Single replacements in a minibinder against xanthine-guanine phosphoribosyltransferase

The target was bacterial xanthine-guanine phosphoribosyltransferase.

Target sequence: MTANQTPQTVHYATVTWDQLHRDARLLAATLMQKHGPFRGIVAITRGGLIPAAILGREMGCRLIESVSVISYAGEEGTQHEPKVVKPPVAAGDGEGFLIVDDLVDSGVTARIVRELLPKAVFACLYAKPEGKPFTDHYVTEVAQDTWVLFPWDTAPLFVPPLVRSEGE

Starting binder sequence: HEYTAKEIVLAQVMQVLRQMKEDVRQSKNNNKADLKSMMSLLKDLREVFEEMADDDPDNELLWEVLDMMDAVYDEFQEKLDNQ

The predicted pose of the binder on its target:
């Protein structure tokens, strides 16, 4: 059975462990050059966790915490506004802290976390055009229509699900 | 015997975990909020590494990282219990 239109081609960018490690070290070097020592790191779950560990090791920052934001399927800013489900504890208003994510796509999560931590520096490995305005540092820009696959992604076959039902 | 990039990253995570364990053992400046925040981080990290280990079950370093996370978590819990 064929649909009324050709299925859209999904563009992928695969991040290998080697690229992840190299890019995280480049980001650490940039952060150390442009900023003084950080008091702590706030990782955005889940994708920011491994990058935050690498950065913490490279920069000698020993206080690492996480923040979690949930967004359900659907249009942003409609019925399912993103919600902070695990706020940071140690970061206060963000003074002296670094926020870390793996990828900033639309920038909705980044915007919310920056509002919580207005004095923090925000860094990620990769940013899409819509997300770039919400970041202070990123290593590489990725096209907006590209699905980024990280080496810790355990989804079968590195293929996004085709279904659009609740509870994906 | 050249280390893969995956092994290098896993070793770096292990180094961070070992440092956390040593810091909580020796430090007198562990306040309660910081301990709870780092314990919450360890739970989040453990979930990611559990999934990775399930996908790569023969990778002994992944299981060693999980064991270290449990050890660090227990150390933080002991500090909380003794306050």

Nothing here was measured at the bench; structures and outcomes alike are computed predictions.

The first round made V13G in the binder's first helix, where valine only grazed target A53. In predicted binding, the advantage went to the starting design by a wide margin. The variant could not be placed on the target with confidence. Glycine probably destabilized the helix and removed packing within the binder.

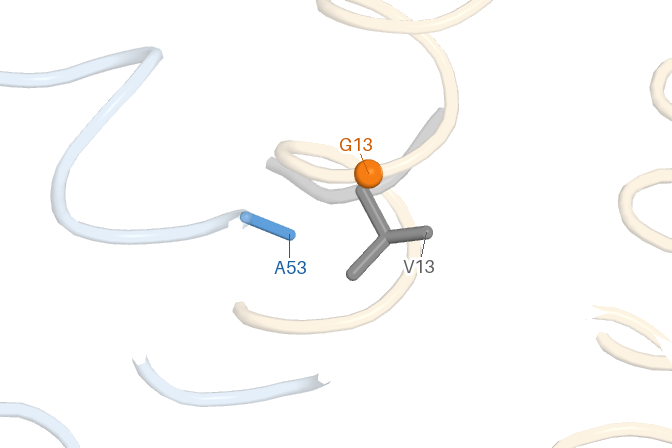
V13G beside target A53, with the old side chain in gray, the new one in orange and the target in blue. Each close-up shows one of several predicted models, with close polar atoms joined by dashes; the text counts only contacts that most of the models share.

Again from the starting design, M20V replaced a first-helix methionine that lightly touched target I64. Predicted binding was severely impaired. The valine brushed target R62 instead. Such marginal contacts explained little, though a short, beta-branched residue may have supported the helix less well.

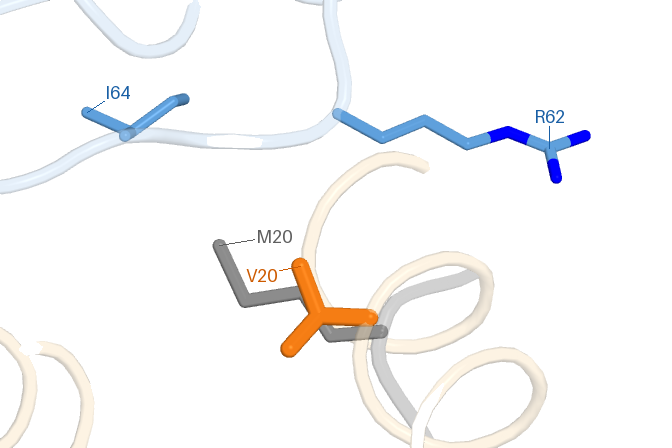
M20V with target R62 and I64.

A5E changed an alanine early in the first helix that lay against target W17 and D18. The variant was predicted to bind far more weakly than the running best. No reliable pose emerged. Glutamate was probably too large for the spot, and would have brought a negative charge close to target D18.

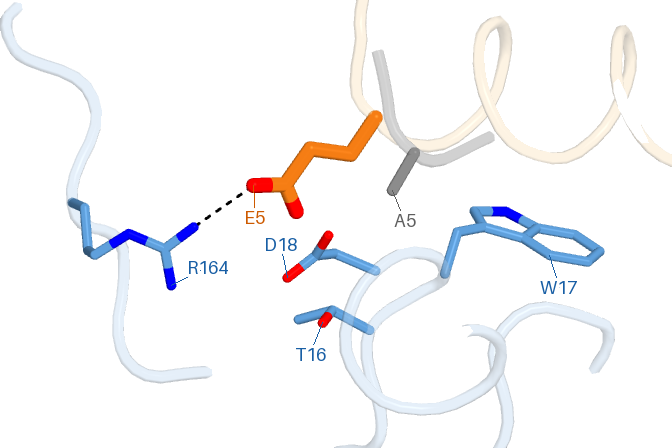
A5E with target T16, W17, D18 and R164.

D23E lengthened a first-helix aspartate that formed a salt bridge with target R62. The computed result was a large loss relative to the running best. Yet glutamate kept the bridge and also lay against the arginine, so the contacts did not account for the loss.

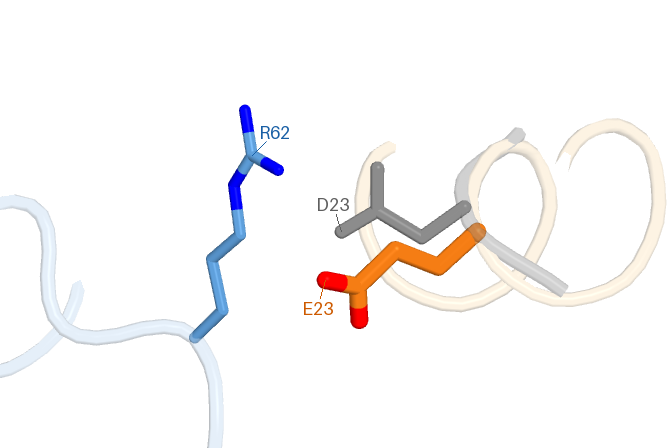
D23E with target R62.

Q12I replaced a first-helix glutamine that hydrogen-bonded to target H21 and E58 and leaned on R57. With it, the binder was expected to bind about as strongly as before, and the replacement was not kept. Isoleucine met target H21, I54 and R57; elsewhere, binder D23 gained packing against target R62 and binder I8 lost target H21. Nonpolar contact apparently made up for the missing hydrogen bonds.

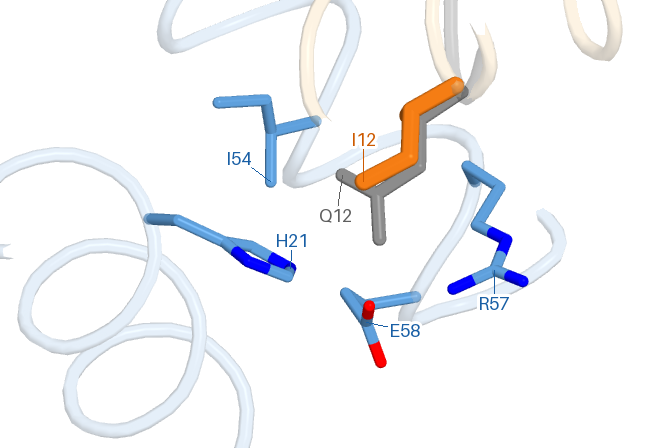
Q12I with target H21, I54, R57 and E58.

In the second helix, L41I changed a leucine resting against target I64 and E65. The prediction strongly favored the running best. Isoleucine retained both neighbors and also reached target L49 and S66, so touching more residues was no guide to the outcome. Branching next to the backbone may have strained the helix or its fit.

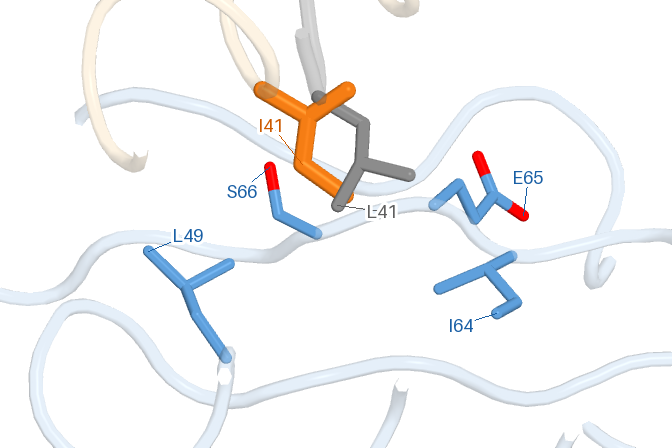
L41I with target L49, I64, E65 and S66.

E47D shortened a second-helix glutamate that just skimmed target R46. Predicted binding was essentially preserved, and the starting design remained the running best. Aspartate made no lasting contact with the target, which suggested that this position contributed little.

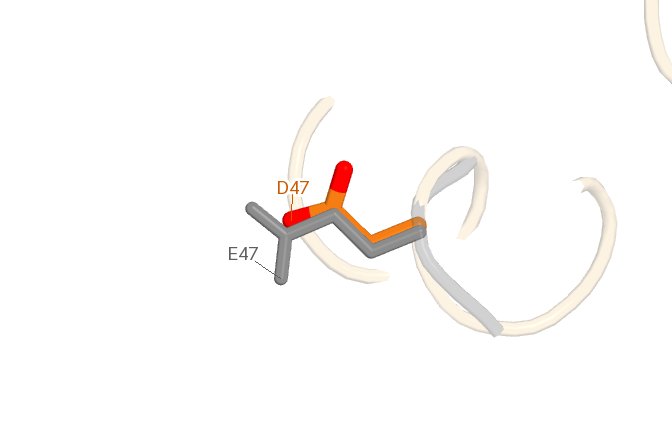
E47D, with no target residue near enough to draw.

V9E replaced a first-helix valine nestled among target W17, H21 and I54. Against the running best, the variant was modelled to bind much more weakly. Its position on the target was left uncertain. The likely cost was burying a carboxylate in a largely nonpolar patch, where it would shed water with little compensation.

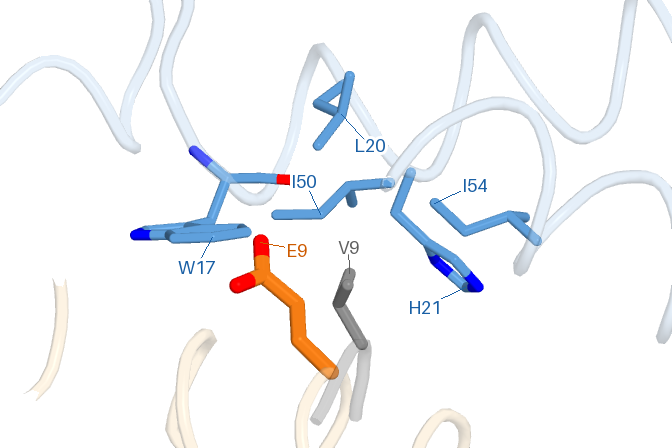
V9E laid onto the earlier design's pose, with target W17, L20, H21, I50 and I54.

K6L changed a first-helix lysine that lay on target W17. The result was a clear loss in predicted binding relative to the running best. Leucine still touched the tryptophan, so that contact alone was evidently insufficient. Lysine can offer an aromatic ring both a flexible hydrocarbon chain and a positive charge, and the combination may have mattered.

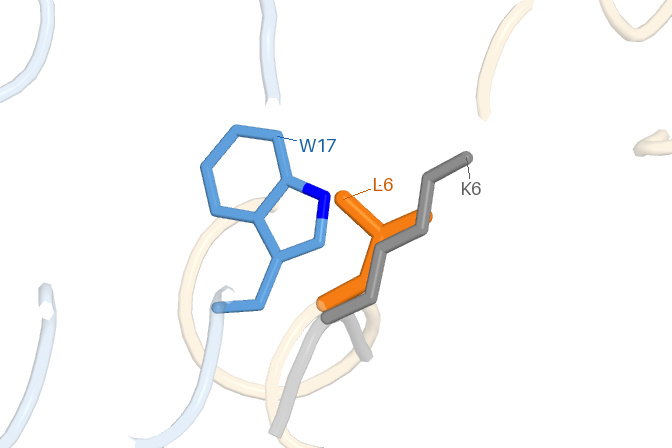
K6L with target W17.

Q12H returned to the glutamine that hydrogen-bonded to target H21 and E58 and touched R57. Bearing histidine, the binder was predicted to bind less strongly. Both hydrogen bonds survived, the ring lay against target I54, R57 and E58, and binder V16 gained contact with target A53. Nothing there explained the loss, though a rigid ring may have been harder to accommodate than glutamine or isoleucine.

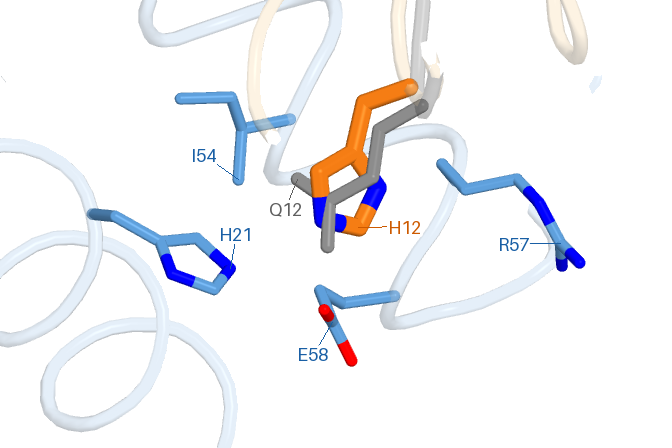
Q12H with target H21, I54, R57 and E58.

M52L replaced a second-helix methionine lying against target W17 and W152. Here the predicted advantage went to the variant, which became the running best, and subsequent rounds carried L52. Leucine held both tryptophans, and binder V16 picked up target A53. That extra contact had also appeared with Q12H, so it was a doubtful explanation. Perhaps leucine, being less flexible, gave up less freedom on settling against the rings.

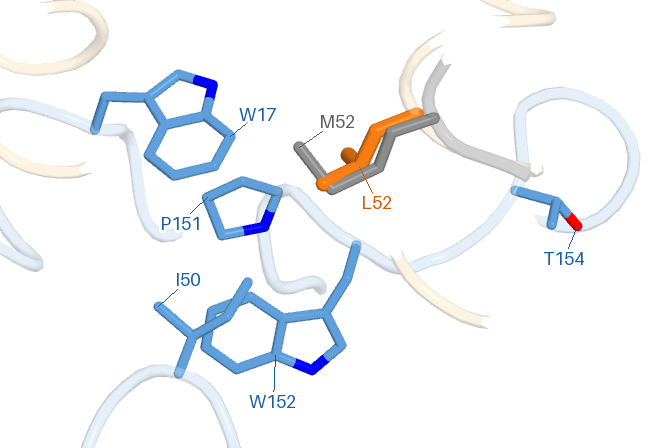
M52L with target W17, I50, P151, W152 and T154.

On that background, K6G removed the lysine side chain that rested on target W17. Binding was greatly impaired in the prediction. No dependable bound arrangement was found. Glycine had nothing to lay on the ring and probably loosened the helix too, which would explain a heavier loss than with leucine.

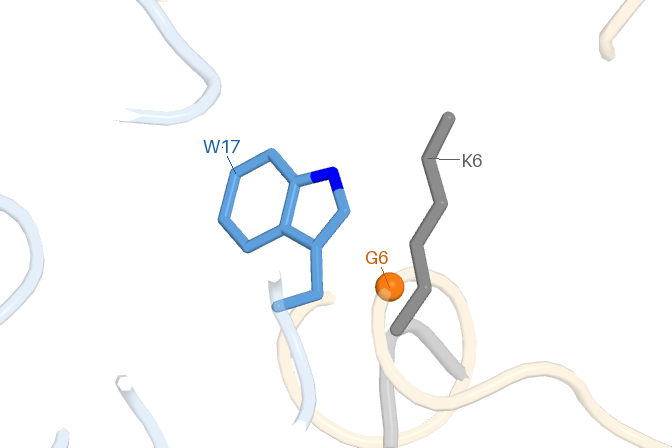
K6G with target W17.

Q12R replaced the glutamine that, in the running best, touched target R57 and hydrogen-bonded to E58. This variant was expected to bind more weakly. Arginine kept the contact with target R57 and formed a salt bridge with E58, but also came near target R25. Repulsion between like charges, perhaps with added bulk, seemed to outweigh the bridge.

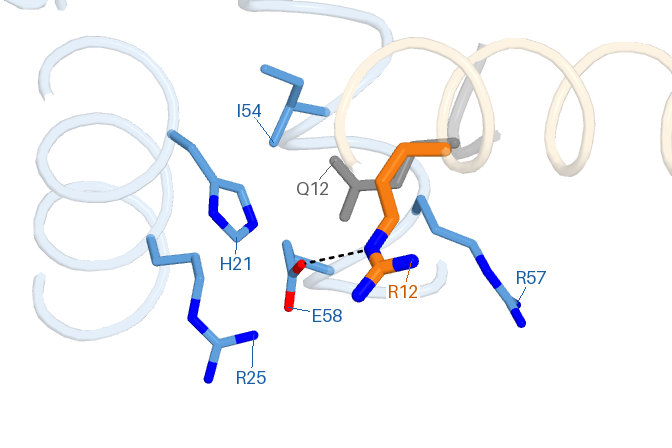
Q12R with target H21, R25, I54, R57 and E58.

A5I put a branched, nonpolar side chain where alanine met target W17 and D18. The computed outcome was a heavy loss against the running best. Isoleucine touched target D18 and H21 but no longer W17, and binder I8 lost its contact with target H21. Taken with A5E, this suggested that the helix needed a small residue here to sit close.

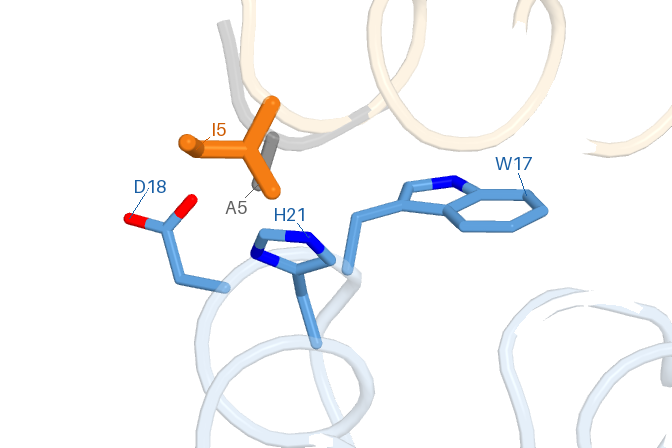
A5I with target W17, D18 and H21.

K6P exchanged the lysine on target W17 for proline. With this replacement, the binder was predicted to bind far less strongly. Proline still touched the tryptophan, and binder D55 gained a hydrogen bond to target T154. But proline lacks both lysine's charge and a backbone amide hydrogen, and it probably distorted the start of the helix.

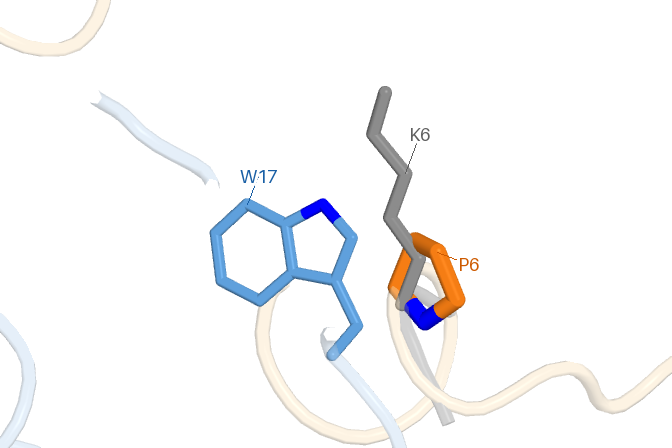
K6P with target W17.

Q19D changed a first-helix glutamine that lay against target R62. Predicted binding favored the variant over the running best, and the replacement was kept. Aspartate maintained that packing and formed salt bridges with target R57 and R62, while binder Q15 lost its hydrogen bond to target R57. A negative charge shared by two arginines was plausibly worth more than the bond given up.

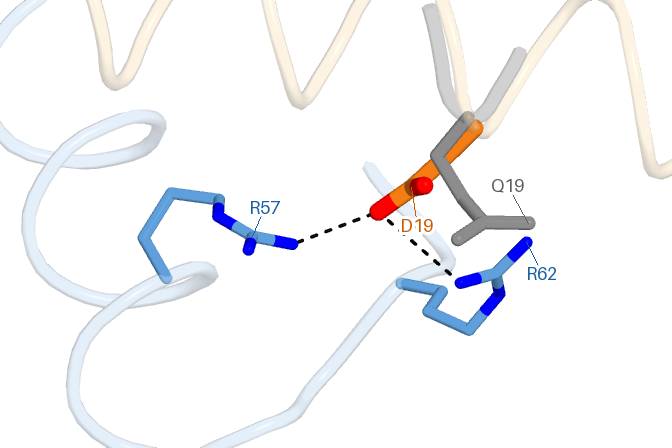
Q19D with target R57 and R62.

The best design overall carried M52L and Q19D. It was predicted to bind far better than the starting design, and its interface was modelled with confidence.

Final binder sequence: HEYTAKEIVLAQVMQVLRDMKEDVRQSKNNNKADLKSMMSLLKDLREVFEELADDDPDNELLWEVLDMMDAVYDEFQEKLDNQ

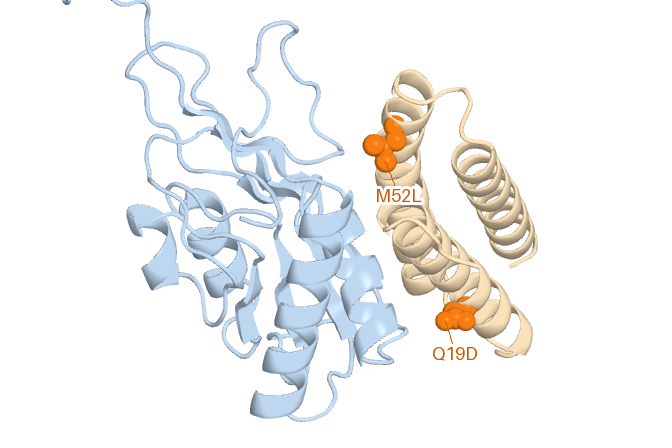
The whole final complex, with the target in pale blue, the binder in pale orange and the side chains of binder D19 and L52 as orange spheres.

Overall, the predictions favored two intact helices presenting closely fitted side chains to the target's aromatic patch. That meant a small binder A5 and a long, positive K6 against target W17, nonpolar V9 among target W17, H21 and I54, and leucine over methionine at binder position 52 against target W17 and W152. Leucine was also preferred to isoleucine at binder position 41, beside target I64. Binder I8, V16, L45, V48 and F49 added nonpolar packing, though none was varied.

The predictions also favored acids facing the target's arginines: binder D19 with target R57 and R62, and aspartate rather than glutamate at binder position 23. Further polar links went untested, including binder E51 to target R46, binder S40 and D44 to target K86, and binder S37 to target E65. Binder position 12 did about equally well with glutamine or isoleucine, and worse with histidine or arginine.

What the predictions disfavored was glycine or proline in the first helix, bulk at binder position 5, a buried acid at position 9, and beta-branching at positions 20 and 41. Binder V13 and M20 scarcely met the target, yet both were costly to replace, so a residue making little contact could not be assumed free to change.